The target is a cyclic nucleotide-binding domain-containing protein from Chloroflexota.

Target sequence: MTGNTLEELLRANPWFSALDEAQFDAMLAISSEASWPAGTIIFREGEPNKNVYLICEGHVALDIAVPMRGRVTILTLSDGDVFGWSAVLPVINIRTASARAIEDTQAIAFDGVGMQEACERNHELGFNVFRRLTNVVAARLAATRMQLLDMYATGSEGDD

Starting nanobody, numbered sequentially along the chain: QVQLVESGGGLVQPGGSLRLSCAASGFTFSDYSMNWYRQVPGQGLEWVTSIDVKGKLYYADSVKGRFTVSRDNPKSTVSLQMNSLKPEDTGVYYCMAKLSYGRLIQHWGQGTQVTVSS

Every structure and outcome here reflects a model's prediction of the interface, and none was measured in a lab.

## Mutant 1: L57T and Y58R

Both replacements fell in CDR2 of the starting design, the first parent. L57 had no stable contact, while Y58 lay against the target's H59 and hydrogen-bonded to its E103. The mutant was predicted to bind far worse and was dropped. The model could not place it with confidence, so no contacts explained the loss, and neither replacement could be singled out.

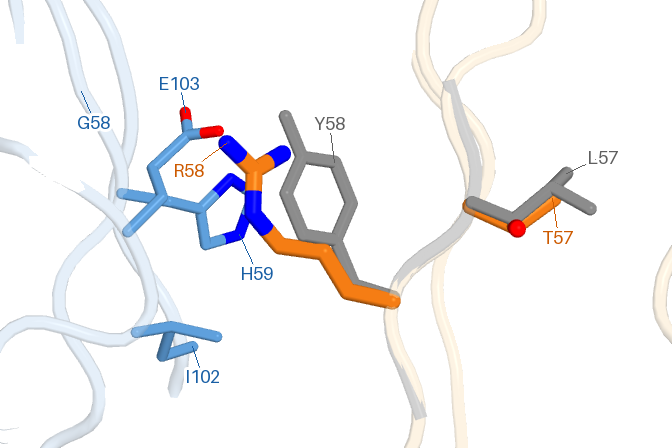
Y58R and L57T laid onto the parent's pose near target H59, I102 and E103, with old side chains gray, new ones orange and target residues blue. Here and below, any dashes link polar atoms that lie close in one sampled model; the text goes by what most predictions agree on, which may be fewer bonds.

## Mutant 2: Y101H and G102E

In CDR3, Y101 hydrogen-bonded to the backbone of target A12 and rested on N13, P14, D79 and G80. The backbone of G102 bonded to target R132. By the model, this mutant was less likely to bind, and the parent stayed. H101 only grazed target D81, while E102 met P14 and bonded to the W15 backbone. These contacts apparently did not make up for those lost.

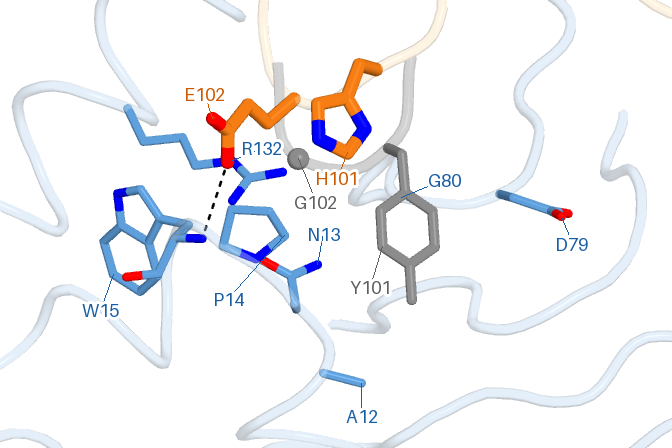
Y101H and G102E beside target A12, P14, W15 and R132.

## Mutant 3: S50T, Y58L and L104D

In CDR2, S50 brushed target T76, and Y58 contacted H59 and E103. In CDR3, L104 lay against the target helix bearing R132, N135 and V136. The combination was predicted to bind better and became the parent.

T50 hydrogen-bonded to T76, L58 kept the packing on H59, and D104 formed a salt bridge with R132. The new polar pairings plausibly outweighed the lost bond to E103, a lost framework contact with target V72, and the like charge of target D81 near D104. No single replacement could take the credit.

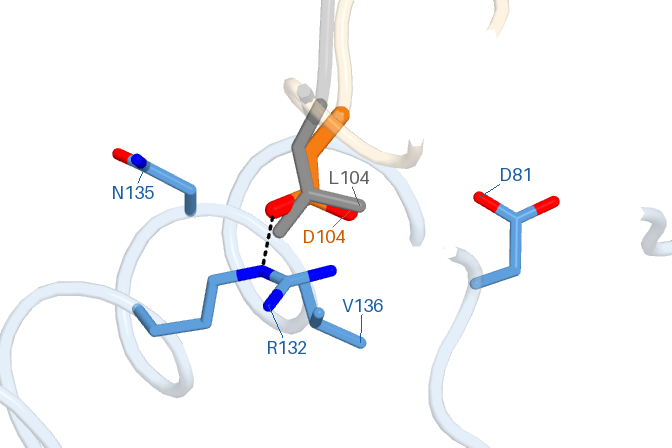
L104D among target D81, R132, N135 and V136.

## Mutant 4: L58R and D104G

The parent's L58 rested on target H59, and its D104 paired with target R132. Predicted binding fell sharply, and the parent was kept. No reliable pose emerged. Glycine could not have kept the salt bridge, but arginine at 58 had also been present in mutant 1, so both replacements were suspect.

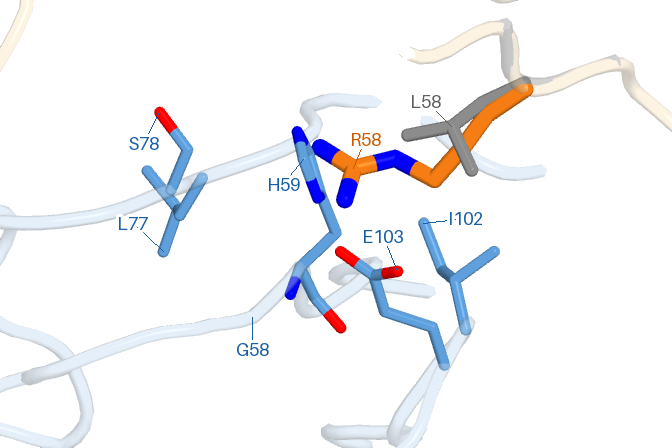
L58R laid onto the parent's pose near target H59, S78, I102 and E103.

## Mutant 5: T50Q and Y101F

T50 hydrogen-bonded to target T76, and Y101 in this parent packed on target P14. The model rated the mutant much less likely to bind, and it was set aside. Q50 bonded to both H59 and T76, but F101 only skimmed P14, D79 and G80. Framework R38 also came near the like-charged target R69. Looser CDR3 packing and repulsion may have contributed, though the contacts did not clearly explain so large a drop.

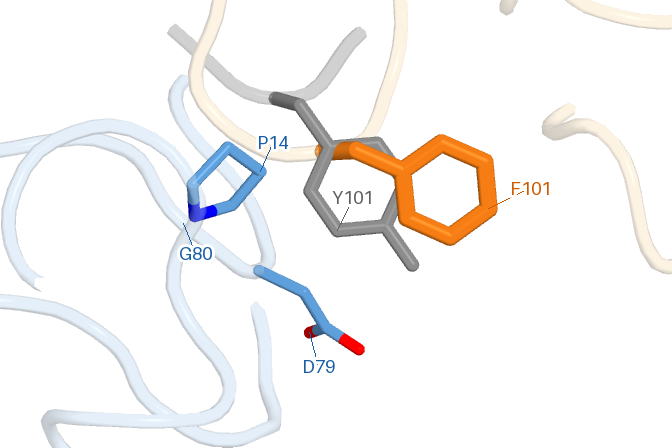
Y101F beside target P14, D79 and G80.

## Mutant 6: L58N, Y101S and G102M

L58 sat on target H59 and Y101 on P14, while G102 lightly touched G80 and R132. This mutant was predicted to bind worse, leaving the parent in place. N58 hydrogen-bonded to H59 and E103 and reached I102. S101 made only faint contacts, while M102 took over P14 and bonded to R132 through its backbone. The interface looked richer, so the contacts did not account for the result.

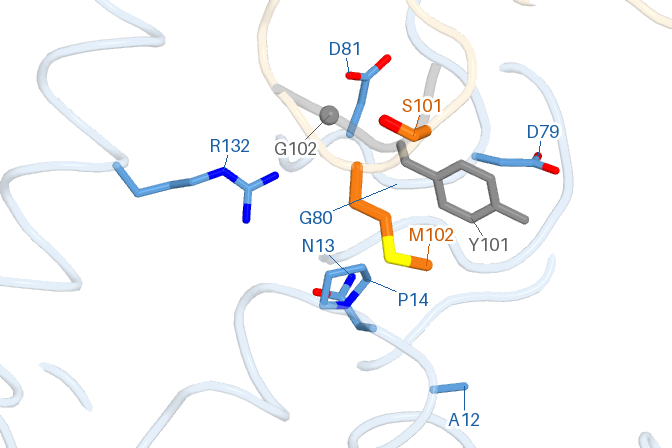
Y101S and G102M near target P14, D79, G80 and R132.

## Mutant 7: D52N and D104M

D52 in CDR2 packed against and hydrogen-bonded to target H59, and D104 held the salt bridge to R132. Binding was predicted to be much weaker, so neither replacement was kept. The model found no convincing pose. Each replacement removed a negative charge from a polar contact, a possible cause that the pair could not separate.

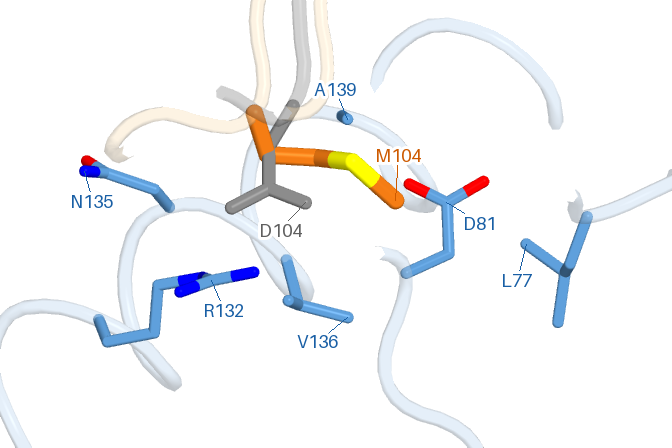
D104M near target D81, R132, N135 and V136.

## Mutant 8: L58E and D104E

Glutamate replaced both the leucine on target H59 and the aspartate paired with target R132. The mutant was far less likely to bind, by the model, and the parent stood. Its placement was too uncertain to yield contacts. E104 kept the charge but may have been too long for the site, or E58 may have been repelled by target E103.

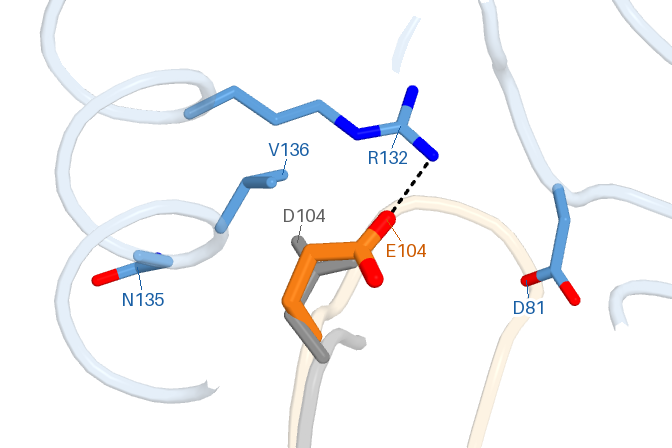
D104E near target D81, R132, N135 and V136.

## Mutant 9: L58T and D104N

These replacements again altered the binder's packing on target H59 and its salt bridge to R132. The prediction was for far worse binding, and the mutant was discarded. T58 hydrogen-bonded to H59 and touched I102, but N104 merely packed on V136, and the binder's T50 lost its bond to T76. Asparagine is nearly the shape of aspartate, so the missing bridge suggested that charge mattered, although the CDR2 changes could also have been responsible.

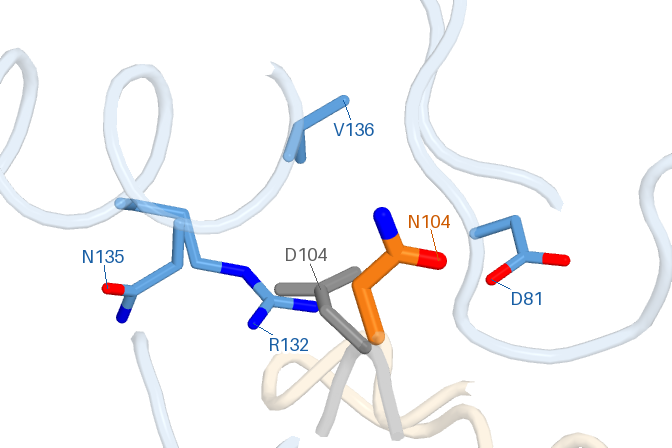
D104N near target D81, R132, N135 and V136.

## Mutant 10: L58M, Y101F and D104G

In the parent, these positions contacted target H59, P14 and R132, respectively. Modelled binding was much worse, and the parent was retained. M58 packed on H59 and I102, and F101 stayed on P14, but G104 only brushed the helix at N135, V136 and A139. The binder's R103 and Q106 gained contacts along that helix. With packing preserved elsewhere, the lost salt bridge was the likeliest cause.

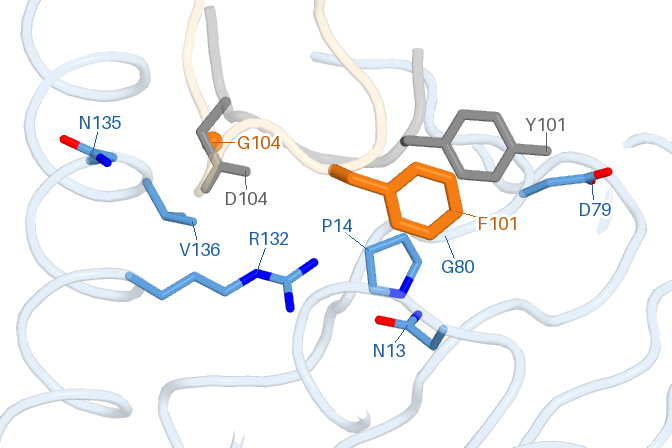
Y101F and D104G near target P14, R132, N135 and V136.

## Mutant 11: T50I, D52F and Q106W

T50 and D52 hydrogen-bonded to target T76 and H59, while Q106 in CDR3 made slight contact with L75 and A139. The model judged this mutant far less likely to bind, and it was not carried forward. I50 hardly reached T76, F52 packed on H59 and S78, and W106 packed on L75 and A139. Added hydrophobic bulk seemed a poor trade for the CDR2 hydrogen bonds.

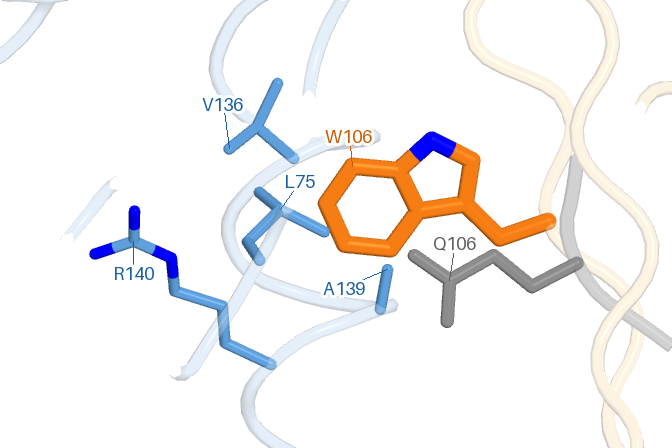
Q106W near target L75, V136, A139 and R140.

## Mutant 12: N35L, K98N and D104S

N35 in CDR1 grazed target T76. In CDR3, K98 and D104 formed salt bridges with target D81 and R132. Much worse binding was predicted, and the parent remained. L35 and N98 made only light contacts, although S104 still hydrogen-bonded to R132. The framework also lost its bonds to target R69 and the packing of W108 on target M146. Removing the CDR3 charges may have shifted the whole nanobody.

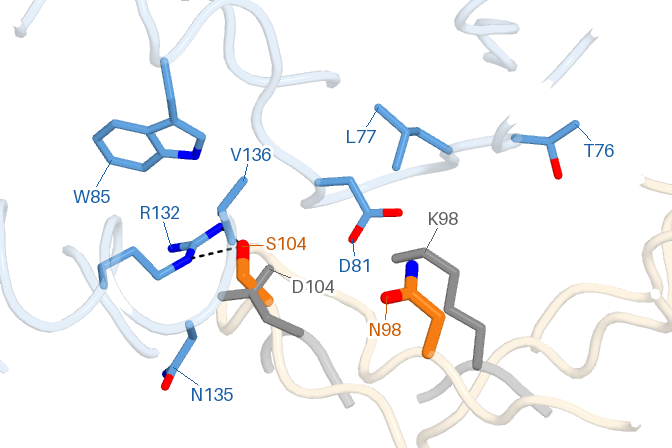
D104S and K98N near target T76, L77, D81 and R132.

## Mutant 13: Y101N and Q106E

Y101 rested on target P14, and Q106 only skimmed L75 and A139. By the model, the mutant was more likely to bind, and it became the new parent. N101 touched P14 and W15 lightly, while E106 formed a salt bridge with target R140. Pairing with another arginine on the helix that carries R132 was the most plausible gain, though Q106E was never tried alone. An aromatic ring at 101 was evidently dispensable here.

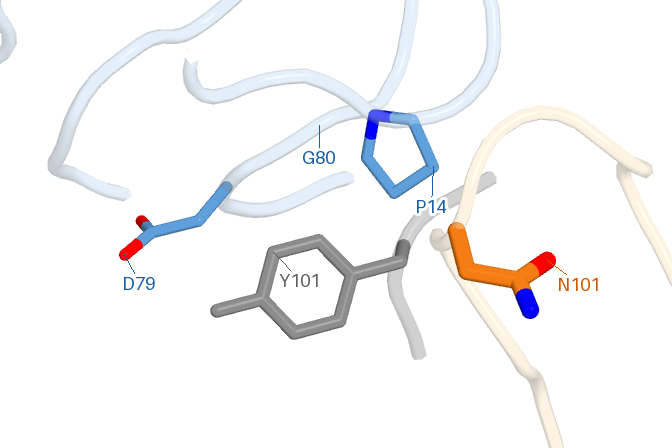
Y101N beside target P14, D79 and G80.

## Mutant 14: L58R, S100N and E106D

In the new parent, L58 packed on target H59 and I102, S100 in CDR3 hydrogen-bonded to D81, and E106 paired with R140. This mutant was predicted to bind far worse and was dropped. Like the earlier mutants with R58, it had no trustworthy pose. A long, charged side chain may fit poorly there, but the shorter D106 or the larger N100 could also have broken polar contacts.

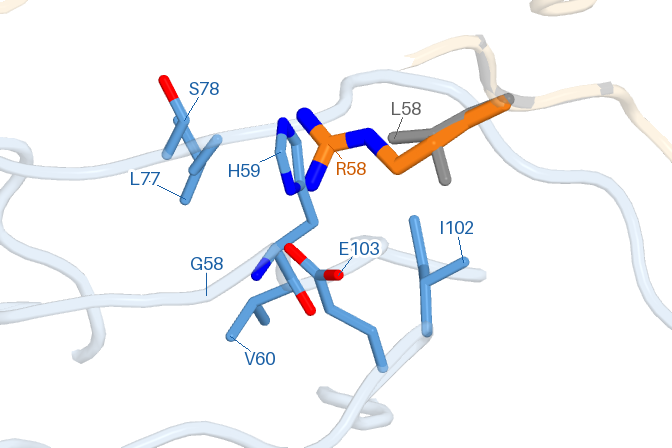
L58R laid onto the parent's pose near target H59, S78, I102 and E103.

## Mutant 15: S100L and R103Y

S100 hydrogen-bonded to target D81, and its CDR3 neighbor R103 brushed N135. The model found the mutant much less likely to bind, so the parent was kept. L100 only grazed S78 and D79, and Y103 packed on P14. The binder's D52 lost its bond to H59, and D104 lost its packing on R132. The loop may have rearranged at the expense of these contacts and the bond to D81.

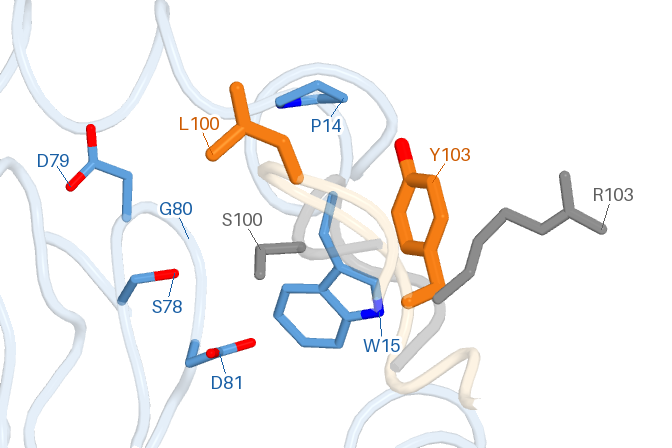
S100L and R103Y near target P14, S78, D79 and D81.

## The final design

Mutant 13 was the best overall, carrying S50T, Y58L, Y101N, L104D and Q106E. It had a confidently modelled interface and was predicted to bind far better than the starting design.

Final sequence: QVQLVESGGGLVQPGGSLRLSCAASGFTFSDYSMNWYRQVPGQGLEWVTTIDVKGKLLYADSVKGRFTVSRDNPKSTVSLQMNSLKPEDTGVYYCMAKLSNGRDIEHWGQGTQVTVSS

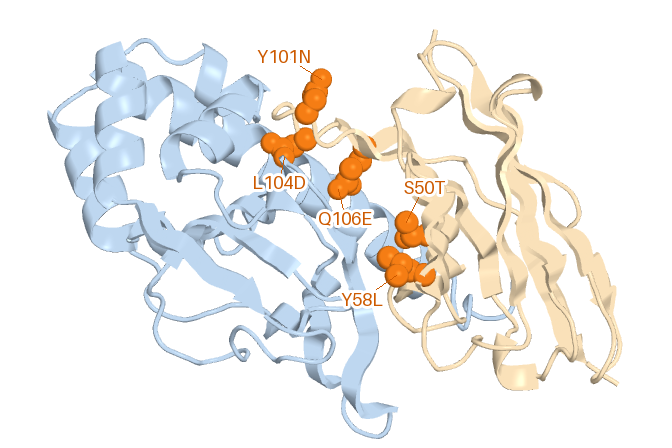
The whole final complex, with the target pale blue, the binder pale orange and side chains that differ from the start as orange spheres.

## What the target wants

The predictions favored complementary charges in CDR3: aspartate at 104 for target R132, glutamate at 106 for R140, and K98 with a small hydroxyl at 100 for D81. Asparagine served at 101. In CDR2, they favored threonine at 50 and aspartate at 52 for hydrogen bonds to target T76 and H59, and leucine at 58 for packing on H59 and I102. The binder's K54 and K56 paired with target D79 and E103.

The framework also carried much of the modelled interface. W47 made a backbone hydrogen bond with target T73, Q43 and E46 held R69, and D61 paired with R71. Y37 packed on target L75, Q39 and L45 on Q147, and Y94 and W108 on M146.

Every replacement came with others, so these preferences remained inferences. The predictions argued against replacing D104, placing a charge at 58, or trading the hydrogen bonds at 50, 52 and 100 for hydrophobic bulk. Extra contacts alone did not improve predicted binding, and both gains came with a new acid facing a target arginine.